# Reading an antibody interface with a DUF1493 protein

The target is a DUF1493 family protein from an unclassified Duganella. The site considered here spans helices and loops, with hydrophobic side chains lying among polar and charged ones.

Target sequence: MKNYIWNELENFVRKEVGVFPAKILKRDTSLEDDLDVTGDDSDIFMEKFFGHFQVNVGDFDIDRYFSGEGGGLLGMLTKAILLKNAGKPNKIPLTLGMLEKAIVLKIWDTKQIESGI

The binder is an antibody Fv, whose heavy and light variable domains start as: VH: EVQLQESGPSLVKPSQTLSLTCSVTGDSVSSDNWSWIRKFPGNKLEYMGYIISVGSTGYHPSLKSRISITRDTSKNQYYLQLNSVTTEDTATYYCARNNLDYWGQGTSVTVSS VL: DIVLTQSPATLSVTPGDSVSLSCRASQSVLRFLHWYQQKSHESPRLLIKYASTLESGIPSRFSGSGSGTDFTLSINSVETEDFGMYFCQQSYKFPATFGGGTKLEIK

Predicted complex (target, then binder):
């Protein structure tokens, strides 16, 4: 009962992404980095997520979490100089735990969703 | 059935603070998310911001420097404060559940000297 | 901010006519487009959510269609209670924004 939201979310993610049954999904699993949800697939996934779970979009900004073409080139060059061995763009990973939090809150509130990691 | 009702002054002078109350029945302010919307003369609607169940807020960028949304869960109410008002803030103000499925009746506020 | 442009500004019809109202977004909002009715001296009333989903309690003569940038609200056989303002609203990017409205009035 305590994991009802997680189980519903996991089922949704497996169906929409096409995740193999043997793959273990965790709250720190990233949509883009671990599940390869990118480009138009990220728009479609998030639309279905918000609609399916009846979560208000709130202040959700898709460009904060998913890469766009050419987006942030100047910022990437600046950060690449400062964080040469970090290797990653300055996008924030969108994890399954963040999706679960949005379901509990009934809204995407970026401050709350991103708190605690 | 969820019901919302706005209350507050109908006339506010320029540079003062507009303060409105939304009283909620049929739902708990602490277990849901709530918003303020206003309708200008000429039928233009503007979403002003929200407060969520755990008390976090989100504000329209153009209002961010002068808006505050707060709540009192013991009274089952939430509030709008808008500082430094001008005549351009003259509007009908609505409280609503954040999915915008339940709205209050609206309260007309005129900003005039 | 995402601009929603509604047309026509005013639509004059006789009860029994079927009508369509247009809402066009300045950029794609996918299906995060909702429709409201507001009658004189009343608060807005949600009709359609997510482009095409009819809100509970709304008559089936109302329907919505579209995705991306072009959306339509249709009313089959307009009734006298349907006259008033109609607004579209997007919830794809914060802040949520509304269209300028279409006034549906009796001919």
């Amino acid at each position: 009962m305590k994991n009802y939201i997680w189980n519903e979310l996991e089922n949704f993610v497996r169906k929409e992404v096409g995740v193999f049954p043997a793959k273990i999904l965790k709250r720190d699993t990233s949509l883009e980095d671990d599940l390869d949800v990118t480009g138009d697939d990220s728009d479609i996934f998030m639309e279905k997520f918000f609609g399916h779970f009846q979560v208000n979009v709130g202040d959700f900004d898709i460009d904060r979490y998913f890469s766009g073409e050419g987006g942030g080139l100047l910022g990437m060059l600046t950060k690449a100089i400062l964080l040469k061995n970090a290797g990653k763009p300055n996008k924030i990973p969108l994890t399954l735990g963040m999706l679960e939090k949005a379901i509990v809150l009934k809204i995407w509130d970026t401050k709350q969703i991103e708190s605690g990691i | 059935e969820v019901q919302l009702q706005e209350s507050g002054p109908s006339l506010v002078k320029p540079s003062q603070t507009l303060s409105l109350t939304c009283s909620v029945t049929g739902d708990s302010v602490s277990s849901d998310n709530w918003s303020w919307i206003r309708k200008f003369p000429g039928n233009k609607l503007e979403y002003m911001g929200y407060i969520i169940s755990v008390g976090s807020t989100g504000y329209h960028p153009s209002l961010k420097s002068r808006i505050s949304i707060t709540r009192d869960t013991s009274k089952n109410q939430y509030y709008l404060q808008l500082n430094s008002v001008t005549t351009e803030d003259t509007a009908t103000y609505y409280c609503a559940r954040n999915n915008l499925d339940y709205w209050g009746q609206g309260t007309s506020v005129t900003v005039s000297s | 901010d995402i601009v929603l442009t509604q047309s026509p500004a005013t639509l004059s019809v006789t009860p029994g006519d079927s009508v369509s109202l247009s809402c066009r977004a300045s950029q794609s909002v996918l299906r995060f487009l909702h429709w409201y009715q507001q009658k004189s001296h009343e608060s807005p009333r949600l009709l359609i959510k997510y482009a095409s989903t009819l809100e509970s309690g709304i008559p089936s003569r109302f329907s919505g269609s579209g995705s991306g940038t072009d959306f339509t609200l249709s009313i089959n056989s307009v009734e006298t209670e349907d006259f008033g303002m109609y607004f579209c609203q997007q919830s794809y990017k914060f802040p949520a924004t509304f269209g300028g409205g279409t006034k549906l009035e009796i001919k």

Numbering runs sequentially along each chain and follows no antibody scheme. Every structure and binding outcome here comes from prediction, and none has been measured. Each mutant is made from, and compared with, the baseline: the best design up to that point.

## CDR-L3 and the heavy-chain loops

The first mutant carries light S91E, and predicted binding stays about where it was. In CDR-L3, light S91 only grazes target V57, whereas the longer glutamate hydrogen-bonds to target N56. The cost of drawing a charge out of water may cancel the benefit. The baseline is unchanged.

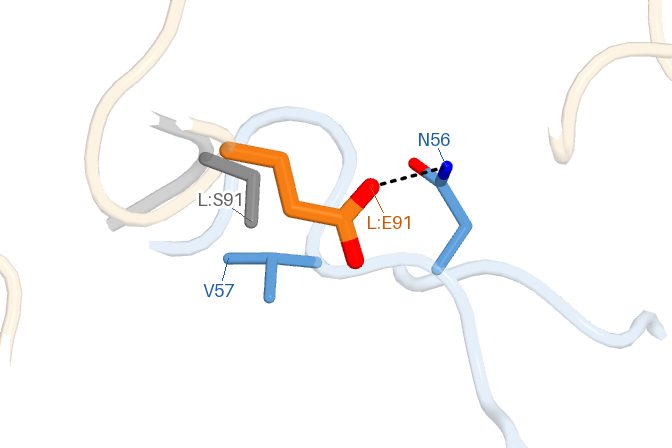
Light S91E beside target N56 and V57, with the old side chain gray, the new one orange and the target's residues blue. Here and below, any dashes link polar atoms that lie close in one sampled model; only those that persist from model to model count as bonds in the text.

Versus the baseline, heavy N98R with light Y92L is predicted to bind far worse. Heavy N98, in CDR-H3, has only glancing contact with target N56 and I107, as does light Y92 with target D43, V57 and F60. The mutant cannot be placed reliably on the target, so there are no new contacts to read. Neither replacement can be blamed separately, and both are dropped.

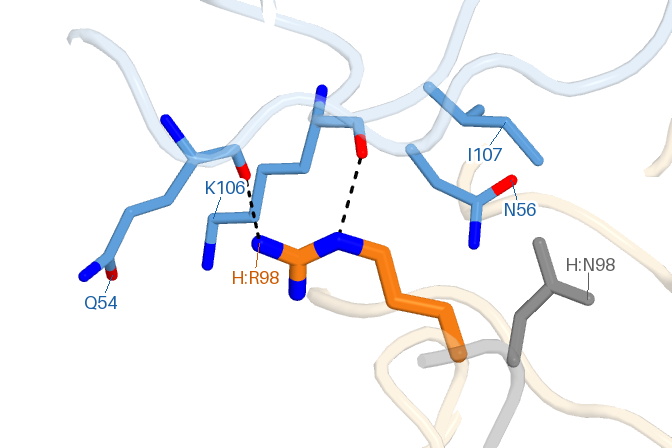
Heavy N98R among target Q54, N56, K106 and I107.

Modeling suggests that with heavy N33D the binder loses a great deal of affinity. This CDR-H1 asparagine hydrogen-bonds to the backbone of target L105 and rests against target I107; with aspartate, no dependable binding arrangement emerges. Aspartate has nearly the same shape, but it is charged and cannot donate a hydrogen bond, so the site may need the neutral amide. Asparagine stays.

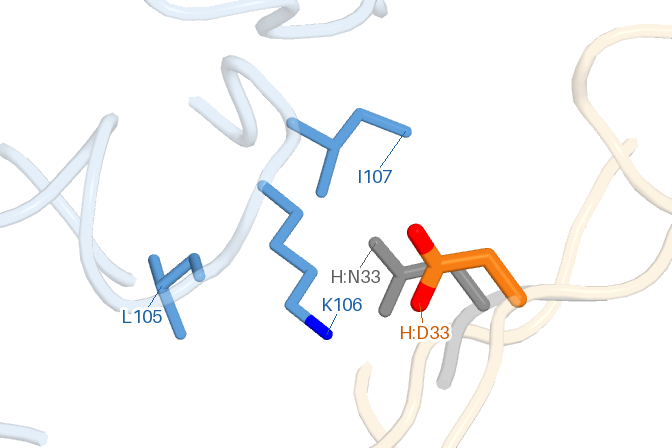
Heavy N33D next to target L105, K106 and I107.

Heavy V54T together with light Y92W greatly strengthens predicted binding. In CDR-H2, heavy V54 lies against target L105 and Q112. The similarly sized threonine gives up the first contact, keeps the second and adds a hydrogen bond to target Q112.

Meanwhile, where light Y92 only brushed the surface, tryptophan settles against target F50, V57, F60 and I62, a hydrophobic patch that plausibly suits its broad ring. This mutant alone cannot divide the credit. Both replacements enter the baseline.

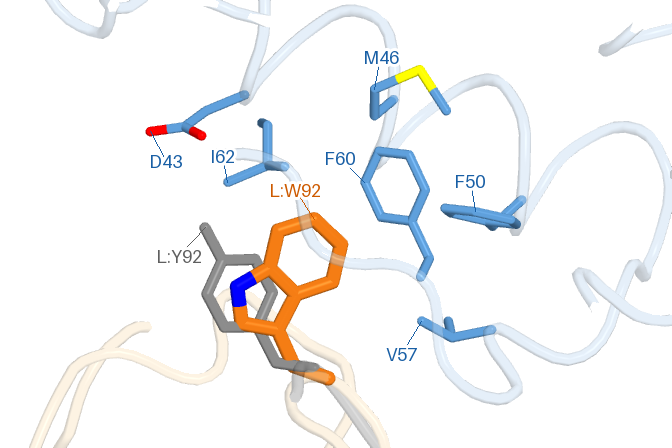
Light Y92W with target D43, M46, F50, V57, F60 and I62.

## The light-chain face: CDR-L1 and CDR-L3

The bottom line on light K93L with light F94E is much poorer predicted binding. Light K93 skims target D61, I62 and D63, while light F94 lies over target G58 and D59. The mutant has no trustworthy modeled position. Removing a positive charge and adding a negative one beside this acidic loop may cause repulsion, and the lost ring may matter too. Neither replacement is kept.

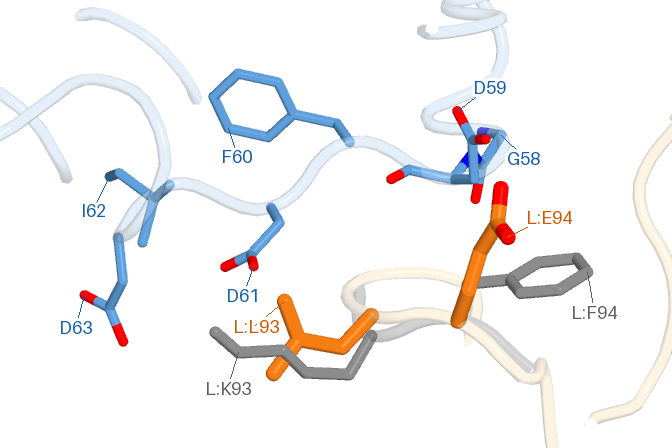
Light F94E and K93L, overlaid on the baseline's pose, beside target residues G58 through D63.

As for light F32L with light W92Y, predicted binding suffers badly. In CDR-L1, light F32 presses against target E47, F50 and V57, whereas leucine here only grazes target E47 and V57. Tyrosine at light 92 likewise makes faint contacts in place of tryptophan's close fit. Elsewhere, light Y50 gains contact with target G51, and heavy T54 loses its hydrogen bond to target Q112. The baseline stands.

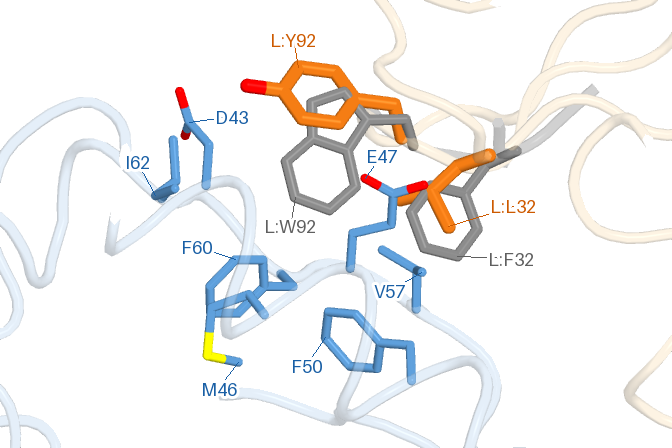
Light W92Y and F32L with target D43, M46, E47, F50, V57, F60 and I62.

Take light W92Y alone: predicted binding goes sharply down. Contact with target F50, V57, F60 and I62 dwindles to a slight touch on target V57, and heavy N99 loses a hydrogen bond to target N56. Because heavy T54 is still present, this mutant isolates the tryptophan's value. Tyrosine's smaller ring probably cannot span the patch, and tryptophan stays.

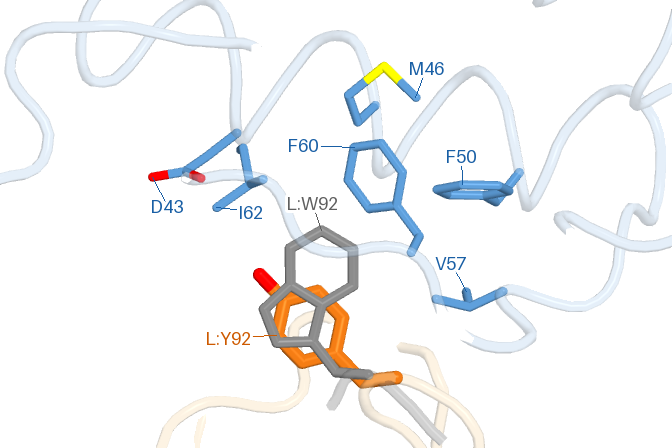
Light W92Y facing target D43, M46, F50, V57, F60 and I62.

Against the same baseline, light F32L alone is predicted to bind better. Leucine keeps target V57 but gives up target E47 and F50. Its neighbors adjust: light L30 gains target D43, light Y50 gains target G51, and light W92 trades target V57 for M46.

The smaller side chain may let the surrounding loops sit more favorably. The earlier pair's loss therefore probably came from removing the tryptophan, which shows how one replacement can mask another. Light F32L joins the baseline.

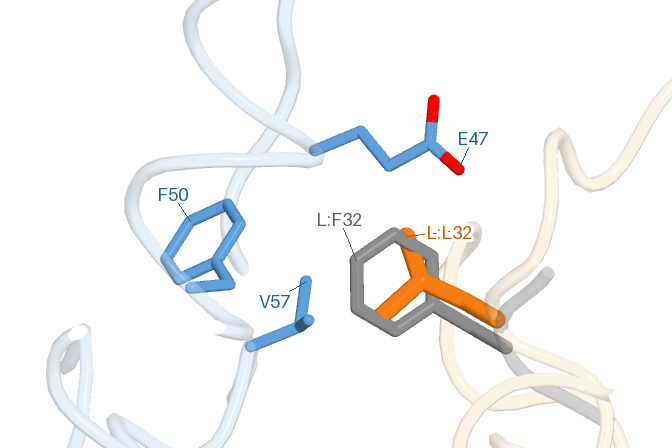
Light F32L near target E47, F50 and V57.

With light A96Q, modeling suggests that the binder roughly retains its affinity. This CDR-L3 alanine has no lasting contact with the target, and glutamine only just reaches target N56, apparently too little to matter. Alanine is retained.

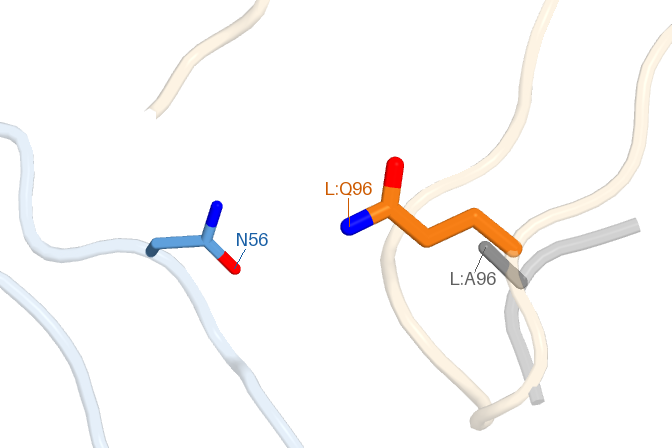
Light A96Q and target N56.

## CDR-H2, CDR-H1 and CDR-L1

Heavy Y50N with light L32R greatly weakens predicted binding. Heavy Y50, in CDR-H2, leans on target I107 and D109 and hydrogen-bonds to the latter, while light L32 rests on target V57. The mutant's placement is too uncertain to yield contacts. Asparagine may be too short to stand in for tyrosine, and arginine brings charge to a hydrophobic contact. Either could be responsible, and both are discarded.

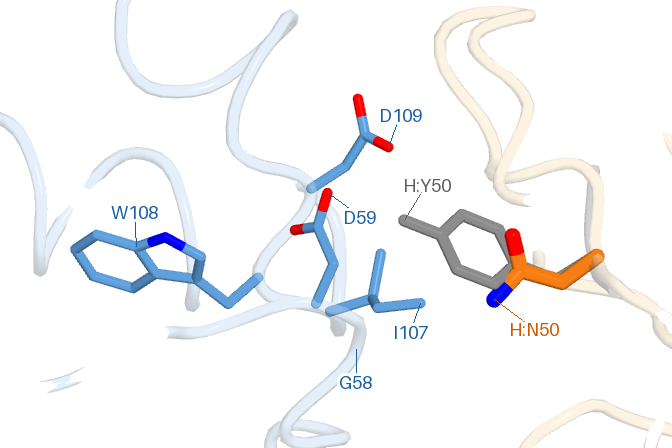
Heavy Y50N, overlaid on the baseline's pose, with target G58, D59, I107, W108 and D109.

For heavy Y50H with light R31E, the upshot is poorer predicted binding. Histidine still meets target I107 but loses both the packing and the hydrogen bond with target D109. At light 31, glutamate preserves arginine's packing and backbone hydrogen bond to target E47, but puts two negative charges close together. Heavy I52 also loses target Q112, and light W92 loses target M46. Both shorter reach and repulsion are plausible causes, and the pair is set aside.

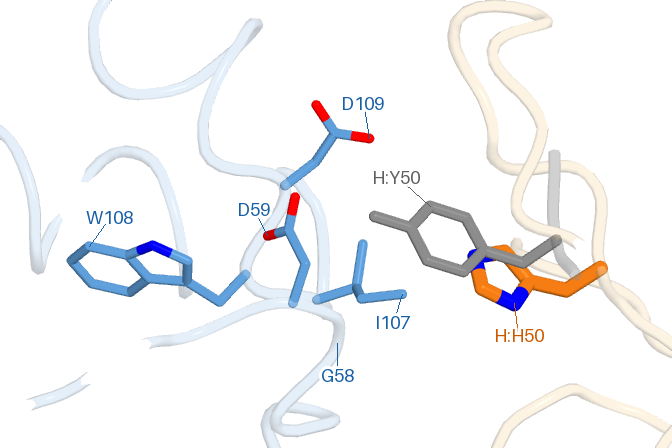
Heavy Y50H with target G58, D59, I107, W108 and D109.

In the case of heavy N33H, predicted binding suffers greatly. Like asparagine, histidine hydrogen-bonds to the backbone of target L105 and lies against target I107, so the contacts do not explain the loss. Together with the aspartate mutant, this suggests a position sensitive to both shape and chemistry. The baseline keeps asparagine.

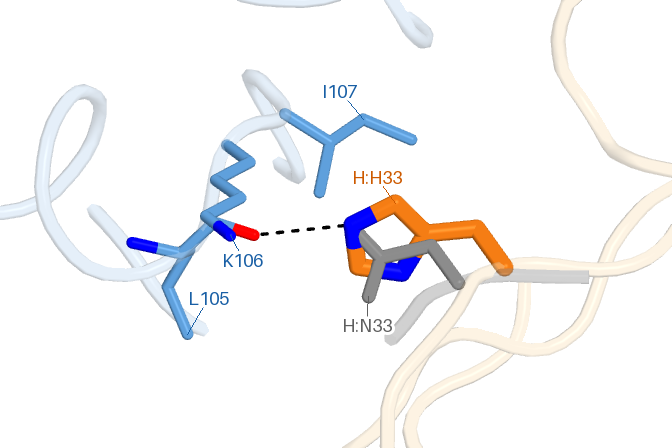
Heavy N33H beside target L105, K106 and I107.

## Across the heavy and light faces

Consider heavy G58N with heavy L100F: predicted binding goes up. Heavy G58, in CDR-H2, makes no persistent target contact, whereas asparagine supplies an amide that hydrogen-bonds to target D59. At heavy 100, in CDR-H3, neither leucine nor phenylalanine steadily touches the target. Light W92 loses its contact with target M46.

The new hydrogen bond is the visible candidate, but an indirect effect of phenylalanine on loop shape cannot be excluded. Both replacements pass into the baseline.

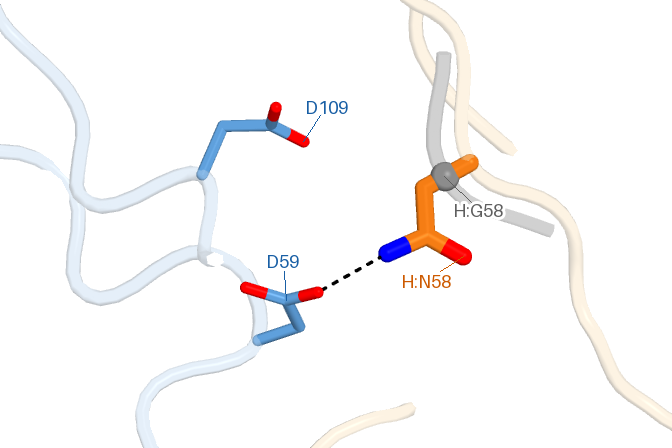
Heavy G58N with target D59 and D109.

Compared with that baseline, light L30A with light S91L is expected to bind far worse. Light L30 lies against target D43 and E47, while the shorter alanine reaches only the latter. Leucine at light 91 skims target V57, much as serine did.

Elsewhere, light L32 gains target E47, light K49 hydrogen-bonds to target Q54, and light W92 exchanges target F60 for M46. The lost contacts may outweigh the new ones, though the loss cannot be pinned on either replacement. Neither is carried forward.

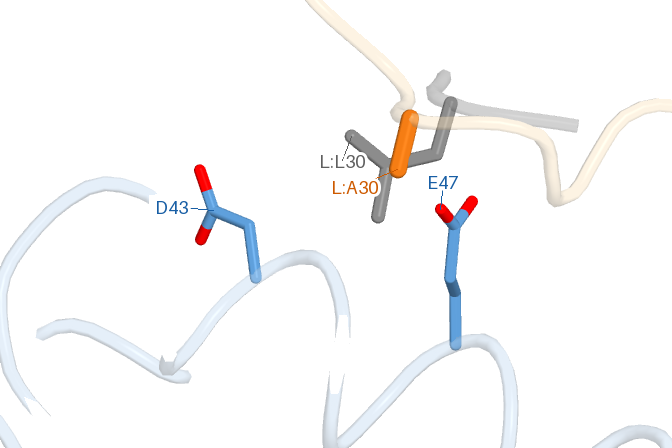
Light L30A beside target D43 and E47.

Modeling indicates that heavy S31W with heavy N33W costs the binder affinity. Heavy 31 hardly meets target K106 with either side chain. At heavy 33, tryptophan contacts target N56, K106 and I107, and the hydrogen bond moves from the backbone of target L105 to that of K106.

Heavy I52, light L32 and light W92 all gain packing, but heavy N98 loses its hydrogen bonds to target N56 and the target K106 backbone. The added bulk may disrupt polar contacts worth more than the extra packing. The baseline holds.

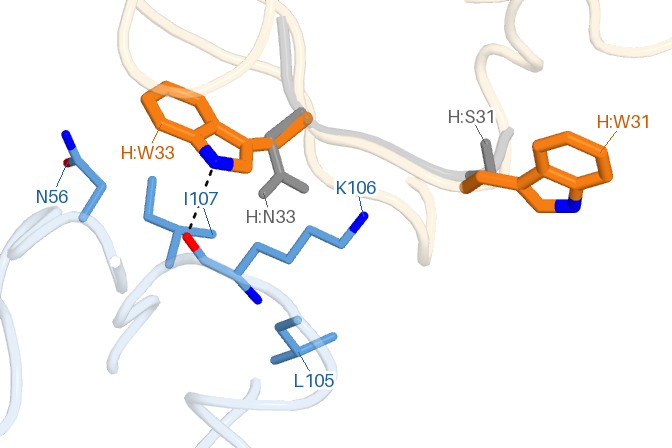
Heavy N33W and S31W with target N56, L105, K106 and I107.

Heavy I52T with light S91I leaves predicted binding essentially unchanged. Heavy I52, in CDR-H2, touches target I107, D109 and Q112, of which threonine keeps only I107. Isoleucine at light 91 still just grazes target V57. Heavy Y50 gains target G58 but lets go of target D109, and heavy T54 loses its hydrogen bond to target Q112. The contacts do not explain why these losses cost so little. The pair is not adopted.

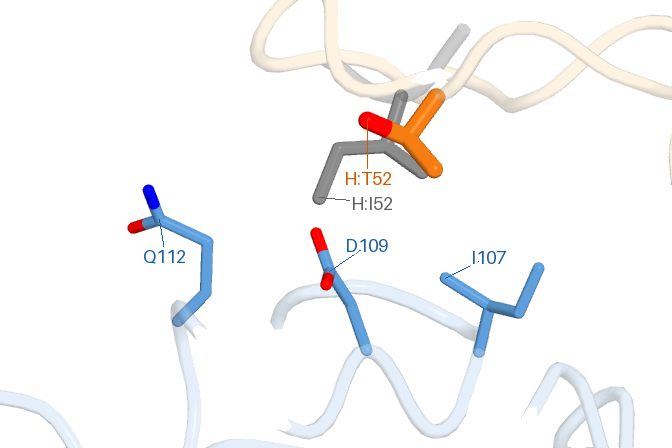
Heavy I52T with target I107, D109 and Q112.

## The whole interface

The best design overall carries heavy V54T, G58N and L100F with light F32L and Y92W. It is predicted to bind far better than the starting design, and its interface is modeled with confidence.

Final sequence: VH: EVQLQESGPSLVKPSQTLSLTCSVTGDSVSSDNWSWIRKFPGNKLEYMGYIISTGSTNYHPSLKSRISITRDTSKNQYYLQLNSVTTEDTATYYCARNNFDYWGQGTSVTVSS VL: DIVLTQSPATLSVTPGDSVSLSCRASQSVLRLLHWYQQKSHESPRLLIKYASTLESGIPSRFSGSGSGTDFTLSINSVETEDFGMYFCQQSWKFPATFGGGTKLEIK

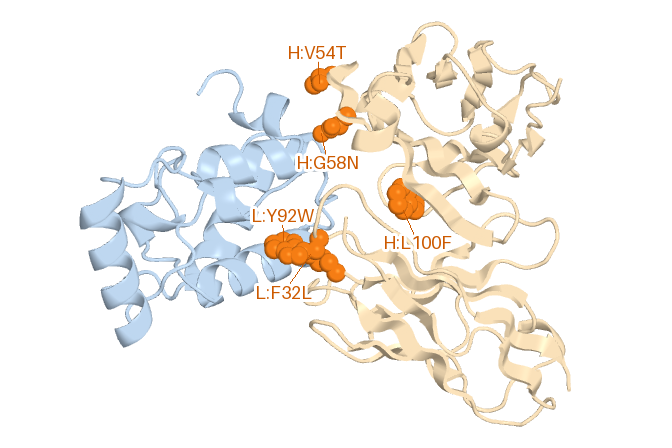
The whole final complex, with the target pale blue, the binder pale orange and the side chains that differ from the start as orange spheres.

On the light chain, the predictions most clearly favor tryptophan at 92, covering target F50, F60 and I62. Alongside it they prefer leucine to phenylalanine at light 32, against target V57. Hydrophobic light L30 and F94 also look worth keeping, although each was changed only as part of a pair. Larger side chains at light 91 and 96 show no predicted gain.

On the heavy chain, they favor well-placed hydrogen bonds: asparagine at 33 for the target L105 backbone and, on the weaker evidence of paired replacements, tyrosine at 50 for target I107 and D109, threonine at 54 for target Q112, and asparagines at 58 and 98 for target D59 and N56 respectively.

The predictions argue against shrinking light W92, against adding charge or bulk at heavy 33 and, more tentatively, against placing acidic side chains near target E47 or the loop around target D59.